Side-chain preferences of a minibinder against a bacterial peptidyl-prolyl isomerase

The surface covered by the binder consists of one face of a helix, a short piece of strand and several loops rich in glycine, proline and aromatic residues. It belongs to a peptidyl-prolyl cis-trans isomerase from the Terrabacteria group, and the sequence used may represent a single domain of that protein. The binder is a 63-residue miniprotein. All structures and all changes in binding described here come from computation, not from measurement.

Target sequence: MVIDPTRQYIATLHTEKGDIVLELFADKAPLAVNSFIFLAQNGWFDDVTFHRVIPGFVAQAGDPSGTGYGTPGYAFKNEISTDLKYGGPGVVGMANAGADSNGSQFFITYAPQPTLDGGYTIFGKVIQGMDVATSLTPRDPSQSSELPPGDKILSVTIEEK

Starting binder sequence: MLYLKRDENGNFKILSYDKEKDEFVVLVDSSGMSEKQKRKYEAKLEIALKYAKQFPDDVIILF

Co-folded model of the target and the binder:
């Protein structure tokens, strides 16, 4: 692992719309946090868009192809904690295509999403910039083939405390 | 299982085999990307696969 699960990790998503600051739960989801930090520090998320932004649901990013089908070429198991729930806005989870198919895609909730509990690893929360997250351009690939450009994550910086 | 295919023009595809339909499904097709996006995605994929090979107990390599 590139992380120490006993340390606090803060990720800043520097987006075209401003900064979104995440606390990462290295103790609750060490595999997801380790993968996210490695990818972030090596430029995986640079210029990657929020390709799926559904008002009242989630903002989803982390696929450099921007299609929702992109992959880092590896997968890892779910990390489900009984004391973590999608109980409000600003919960950060791993997207997947079924159990234990976590790759590089992640989402930020806009509202409580109890239907996601138990199915999607929670690995962080927004601690600053939720107003930036809510300002992201709505973009639903399932609704139309003529979509606006997704807002970019320009870079991600990681702070260990 | 995923398959990476490259062509003579420098394009690539990432494919998945669907056993139920006995067919390949294209997940990523670089021909729809700009040259900048294509080169960046290939470089990113190399780095991500380096991570997977470095930590084989944490992840399953899909290629």

In the starting model, the binder's helix lies across target F38, W44, P64, P72 and Y74, while its C-terminal loop runs alongside target G73 to F76. Each mutant is built on the current lead, the best design up to that point, and is compared with it.

1. I60E is predicted to be neutral. This residue, in the binder's C-terminal loop, forms a backbone-to-backbone hydrogen bond with target A75, and glutamate preserves it. Because the bond involves only main-chain atoms, exchanging a hydrophobic side chain for an acidic one plausibly matters little. The starting design remains the current lead.

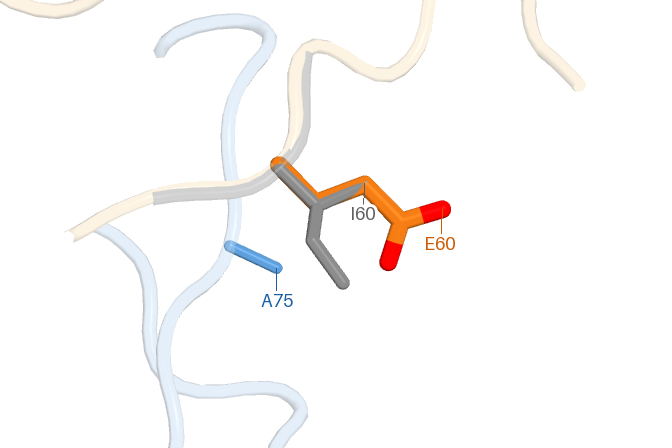
The I60E edit beside target A75, with the old side chain in gray, the new one in orange and target residues in blue. The close-ups each come from a single predicted structure, whose polar contacts are dashed; only those that persist from model to model count as bonds in the text.

2. A48M is predicted to weaken binding severely. Binder A48 sits in the helix, where its methyl group rests against target W44, P72 and Y74. The methionine mutant cannot be placed reliably on the target, so its contacts are unknown. A likely explanation is that these rings leave little spare room, and a longer side chain prevents the helix from seating. The edit is discarded.

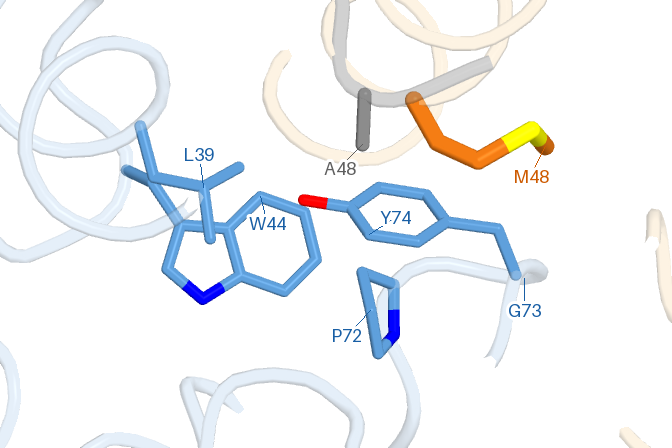
The A48M edit with target L39, W44, P72, G73 and Y74.

3. L45Y+I47L is predicted to be strongly deleterious. Both positions lie in the binder's helix, L45 against target P72 and I47 against target F38 and N42, and the double mutant has no dependable binding mode. Tyrosine adds a bulky ring, whereas leucine keeps the volume of isoleucine but moves its branch point. Either could disturb a close fit, and their effects cannot be separated. Neither is kept.

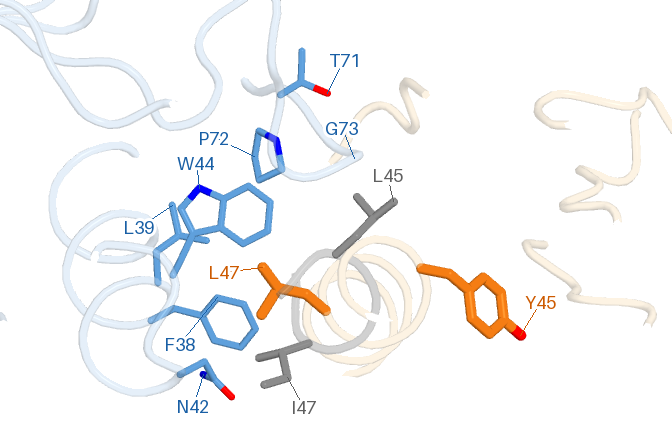
The L45Y+I47L edits with target F38, L39, N42, W44, T71, P72 and G73.

4. F63A is predicted to strengthen binding. The binder's C-terminal phenylalanine lies against target G73, while alanine has no persistent partner. Elsewhere, binder M1 gains contact with target A75 and S101, and binder L2 with target Y69. In exchange, binder V28 and M33 leave target S65, and binder A52 leaves target Y74. Removing the large ring may allow the binder's N-terminus to settle closer to the target's loops. This mutant becomes the current lead.

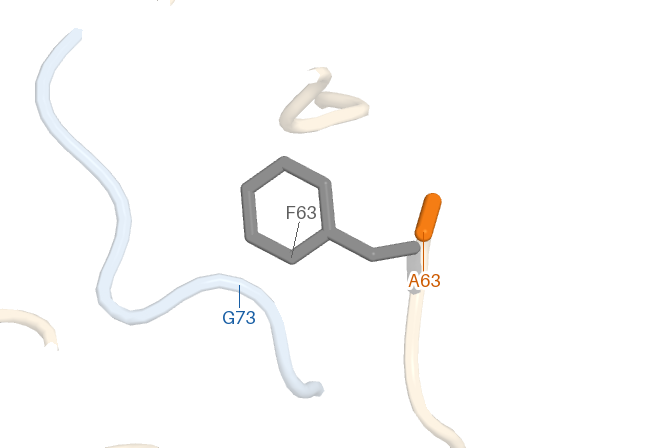
The F63A edit beside target G73.

5. Binding is predicted to diminish with F55Y. In the current lead, this loop residue just beyond the binder's helix touches target M1, V2 and F38. Tyrosine retains M1 and V2 and adds a hydrogen bond to the V2 backbone, but loses F38. Binder K50 also loses target F38, and binder M1 and I14 lose target A75 and Y69, respectively, although binder A52 and L62 gain contacts around target Y74. The new hydrogen bond apparently does not pay for this rearrangement, and the edit is dropped.

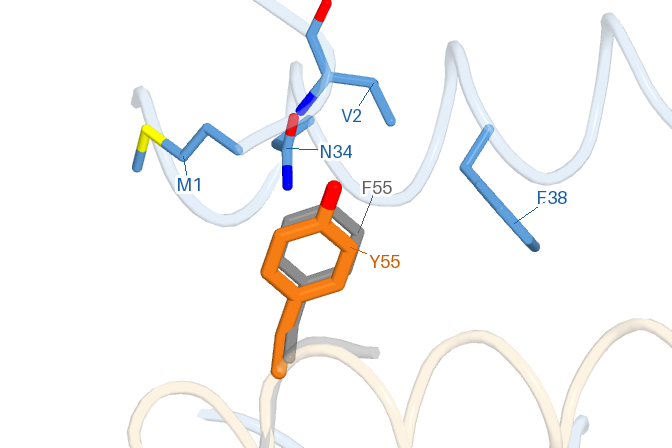
The F55Y edit with target M1, V2, N34 and F38.

6. The V59M edit is predicted to be deleterious. Valine and methionine both contact target Y74 and F76 from the binder's C-terminal loop, so the local partners do not explain the result. Farther away, binder Y41, L49 and A52 gain contacts, but those that binder M1 and L2 acquired with F63A disappear. The longer side chain may shift the binder at the expense of its N-terminus. Valine is retained.

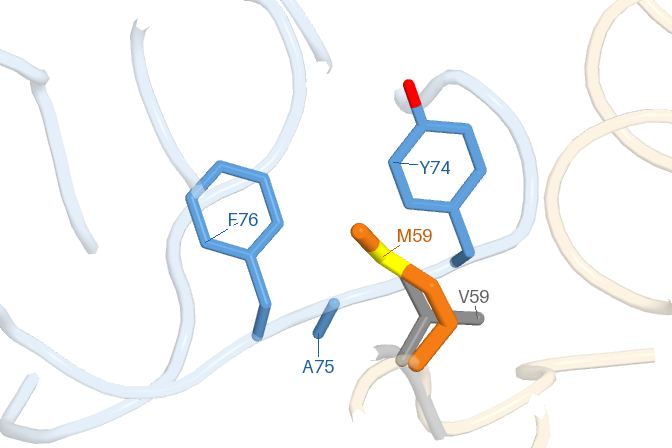
The V59M edit with target Y74, A75 and F76.

7. K44Y is predicted to diminish binding sharply. From the binder's helix, K44 extends along target W44 and P64 and forms hydrogen bonds to the backbone of target W44 and D46. Lysine suits such a site because it combines a flexible hydrocarbon stem with a charged tip that can donate to several carbonyl oxygens. A rigid, uncharged tyrosine probably cannot reproduce this arrangement, and no convincing complex emerges for the mutant. The current lead is unchanged.

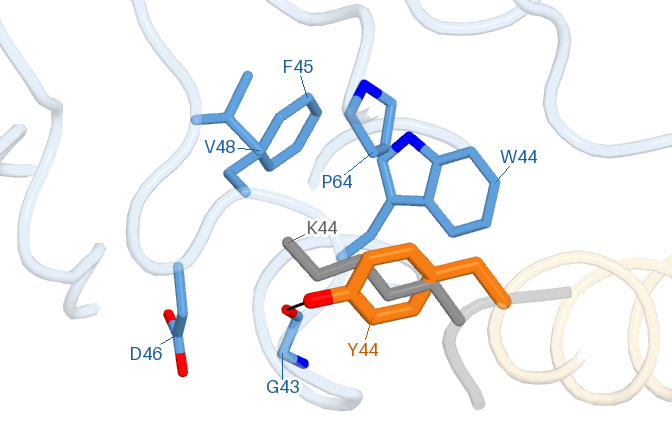
The K44Y edit with target G43, W44, F45, D46, V48 and P64.

8. V28I is predicted to boost binding. In the current lead, this residue on the binder's third strand rests on target Y69, as does the isoleucine that replaces it. Binder I47 gains target G43, while binder I14 loses target Y69. Isoleucine preserves the β-branching that suits a strand, and its extra carbon may cover the tyrosine ring more fully. The edit joins F63A in the current lead.

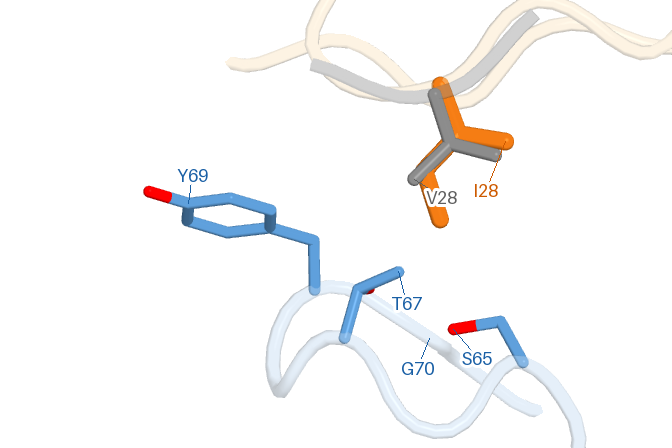
The V28I edit with target S65, T67, Y69 and G70.

9. For I47P, binding is predicted to weaken. Binder I47 now spans target F38, N42 and G43, whereas proline reaches only N42. Binder A48 also loses target Y74 and binder K50 loses target F38, although binder Y41 and L49 gain target W44 and G73, respectively. Proline can distort a helix, but the simpler inference is that it gives up the surface isoleucine covers in this lead. The edit is not adopted.

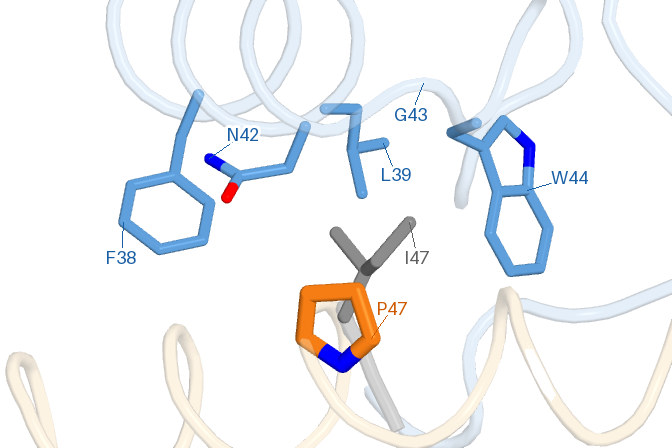
The I47P edit with target F38, L39, N42, G43 and W44.

10. A48V is predicted to be highly deleterious. The close fit of the binder's alanine against target W44, P72 and Y74 gives way to a model with no trustworthy orientation. Valine is only modestly larger, but it branches next to the backbone and is less suited to helices. Together with the methionine result, this suggests very little room at the position. Alanine stays.

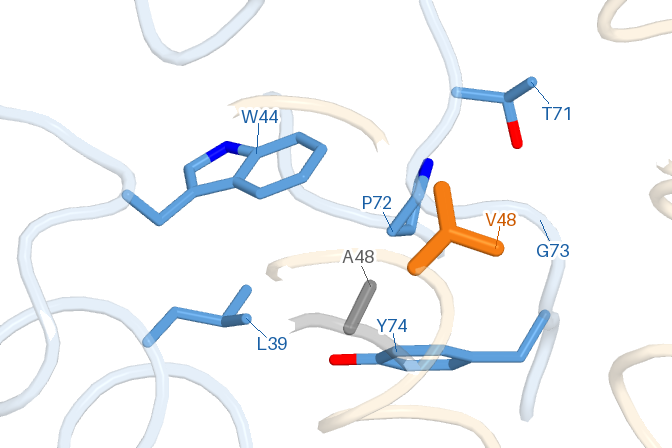
The A48V edit with target L39, W44, P72 and Y74, the mutant being superimposed on the earlier design's pose.

11. A48M, now in the background of F63A+V28I, is predicted to weaken binding drastically. As before, replacing the binder's methyl group amid target W44, P72 and Y74 leaves the position of the binder unresolved. The edits adopted elsewhere do not appear to relieve the presumed crowding, and methionine is again rejected.

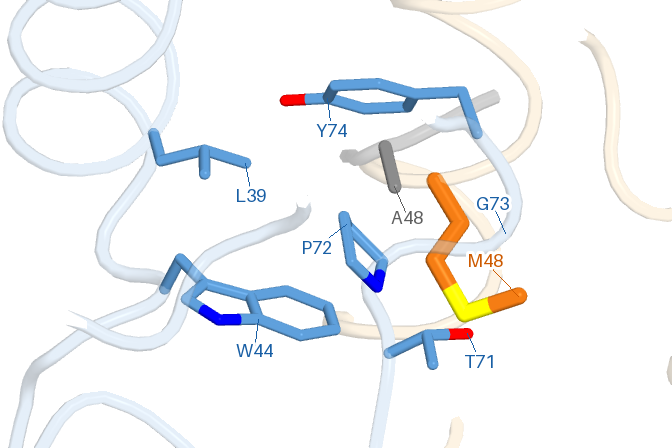
The A48M edit with target L39, W44, T71, P72, G73 and Y74.

12. I47Y is predicted to diminish binding. Despite its size, tyrosine at this helical position of the binder touches only target N42, giving up F38 and G43 just as proline does. Binder Y41, L49 and L62 gain contacts, but binder M1 loses target S101 and binder L2 loses target Y69 and T71. Shape thus seems to matter more than volume for reaching this patch. The current lead keeps its isoleucine.

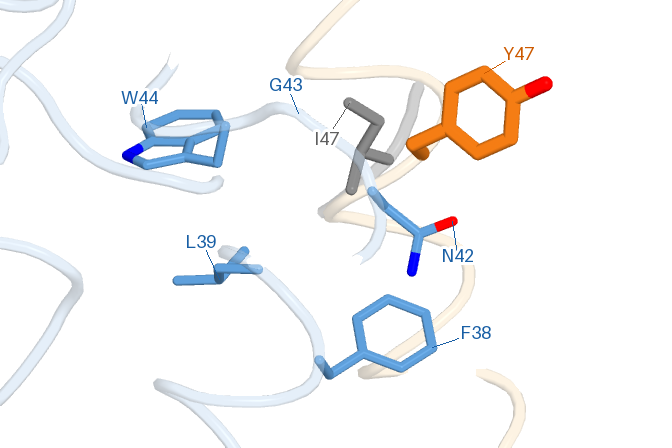
The I47Y edit with target F38, L39, N42, G43 and W44.

13. The pair L2R+F55R is predicted to be beneficial. In the binder's N-terminal loop, R2 maintains the leucine's contacts with target Y69 and T71 and adds a hydrogen bond to the backbone of target G68. Arginine can do both because its long stem ends in a hydrogen-bond donor. Binder R55 keeps target M1 but loses V2, while binder I47 loses target F38 and G43, and binder K50 loses target F38. The bond to G68 is an attractive explanation, but neither edit is tested alone, so the credit belongs to the pair. Both enter the current lead.

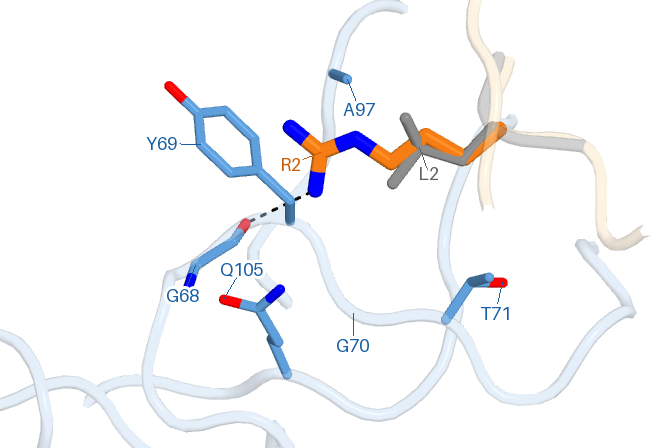
The L2R edit with target G68, Y69, G70, T71, A97 and Q105.

14. With L27P+Q54E, binding is predicted to weaken greatly. L27, on the binder's third strand, lies against target Y69, whereas proline only grazes Y69 and T71. Binder residue 54, in the helix, brushes target F38 whether it is glutamine or glutamate. Although binder L62 gains target G73 and Y74, binder M1 loses target A75 and S101, and the hydrogen bond from binder R2 to target G68 breaks. Proline lacks an amide hydrogen and may disrupt the strand, but a contribution from the added negative charge cannot be excluded. Both edits are discarded.

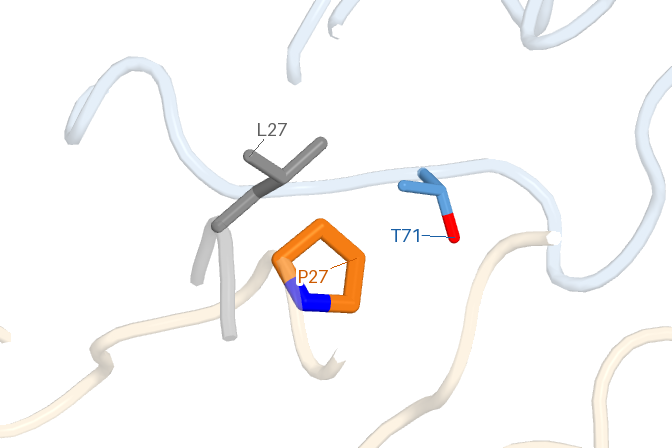
The L27P edit beside target T71, with the old binder superimposed on the new pose.

15. S16T+I47P is predicted to be neutral. Residue 16, on the binder's second strand, has no lasting target contact as either serine or threonine. Binder I47 touches only target N42 in the current lead, and proline does the same. Binder Y41 gains target W44, while binder A48 and L62 lose target Y74 and A75, respectively. Proline may cost less than in mutant 9 because the contacts with target F38 and G43 are already gone, though compensation by S16T is also possible. Neither edit is carried forward.

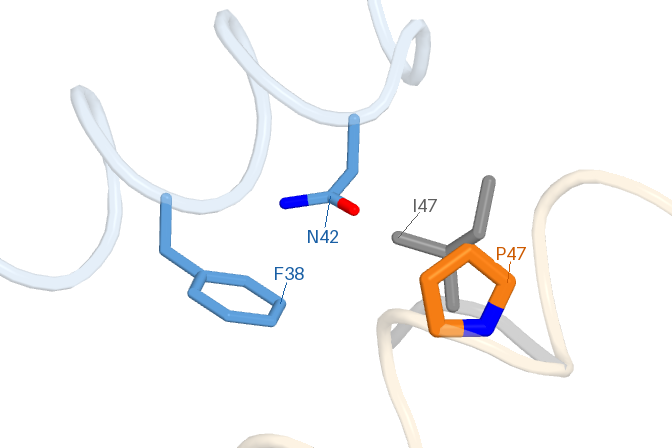
The I47P edit with target F38 and N42.

16. I60E, applied to the current lead, is predicted to leave binding essentially unchanged. The main-chain hydrogen bond between this binder loop residue and target A75 persists, as in mutant 1. Agreement across the two backgrounds supports the view that the backbone does the work here. The edit is not retained.

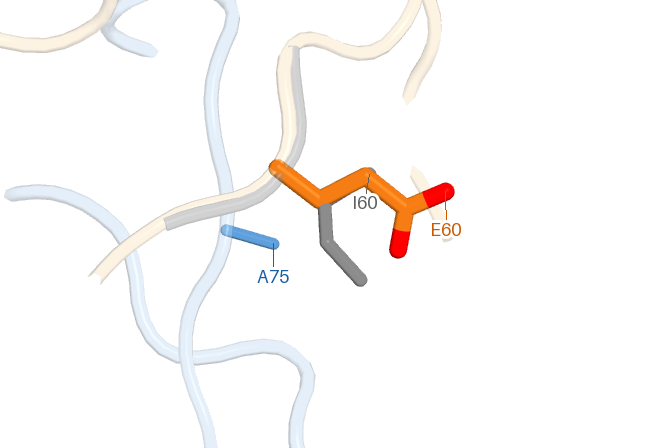
The I60E edit beside target A75.

The best design overall is mutant 13, which carries L2R+V28I+F55R+F63A. It is predicted to bind much more strongly than the starting design, and its interface is modelled with confidence.

Final binder sequence: MRYLKRDENGNFKILSYDKEKDEFVVLIDSSGMSEKQKRKYEAKLEIALKYAKQRPDDVIILA

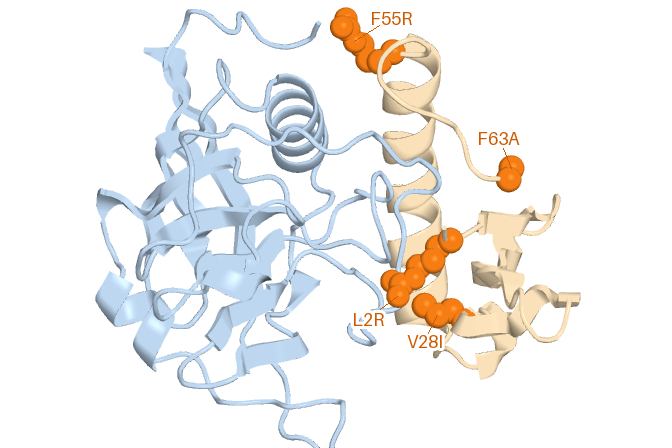
The final complex, with the target in pale blue, the binder in pale orange and the side chains of L2R+V28I+F55R+F63A as orange spheres.

Against this target, the predictions favor a closely seated helix, with alanine at binder position 48 facing target W44, P72 and Y74, and lysine at position 44 reaching the backbone of target W44 and D46. Binder L45 adds hydrophobic contact with target W44 and P72. Other binder residues support this core but are never varied: K40 forms a salt bridge with target D47, Y41 hydrogen-bonds to the backbone of target T71, and Y51 hydrogen-bonds to target N34 and S35 while lying against F38 and Y74.

Around the core, the predictions favor aliphatic side chains at binder positions 27 and 28 against target Y69, with isoleucine preferred to valine at 28, and arginines at 2 and 55 taken together. The binder's C-terminal loop does best with valine at 59 and a small residue at 63. It pairs with target G73 and A75 through the backbone of residues 62 and 60, the latter accepting isoleucine or glutamate. Isoleucine is the safest choice at binder position 47, particularly when it reaches target F38 and G43. The edits to avoid above all are larger side chains at 48, tyrosine at 44, and the pairs L45Y+I47L and L27P+Q54E, with smaller predicted penalties for tyrosine at 47 or 55 and methionine at 59.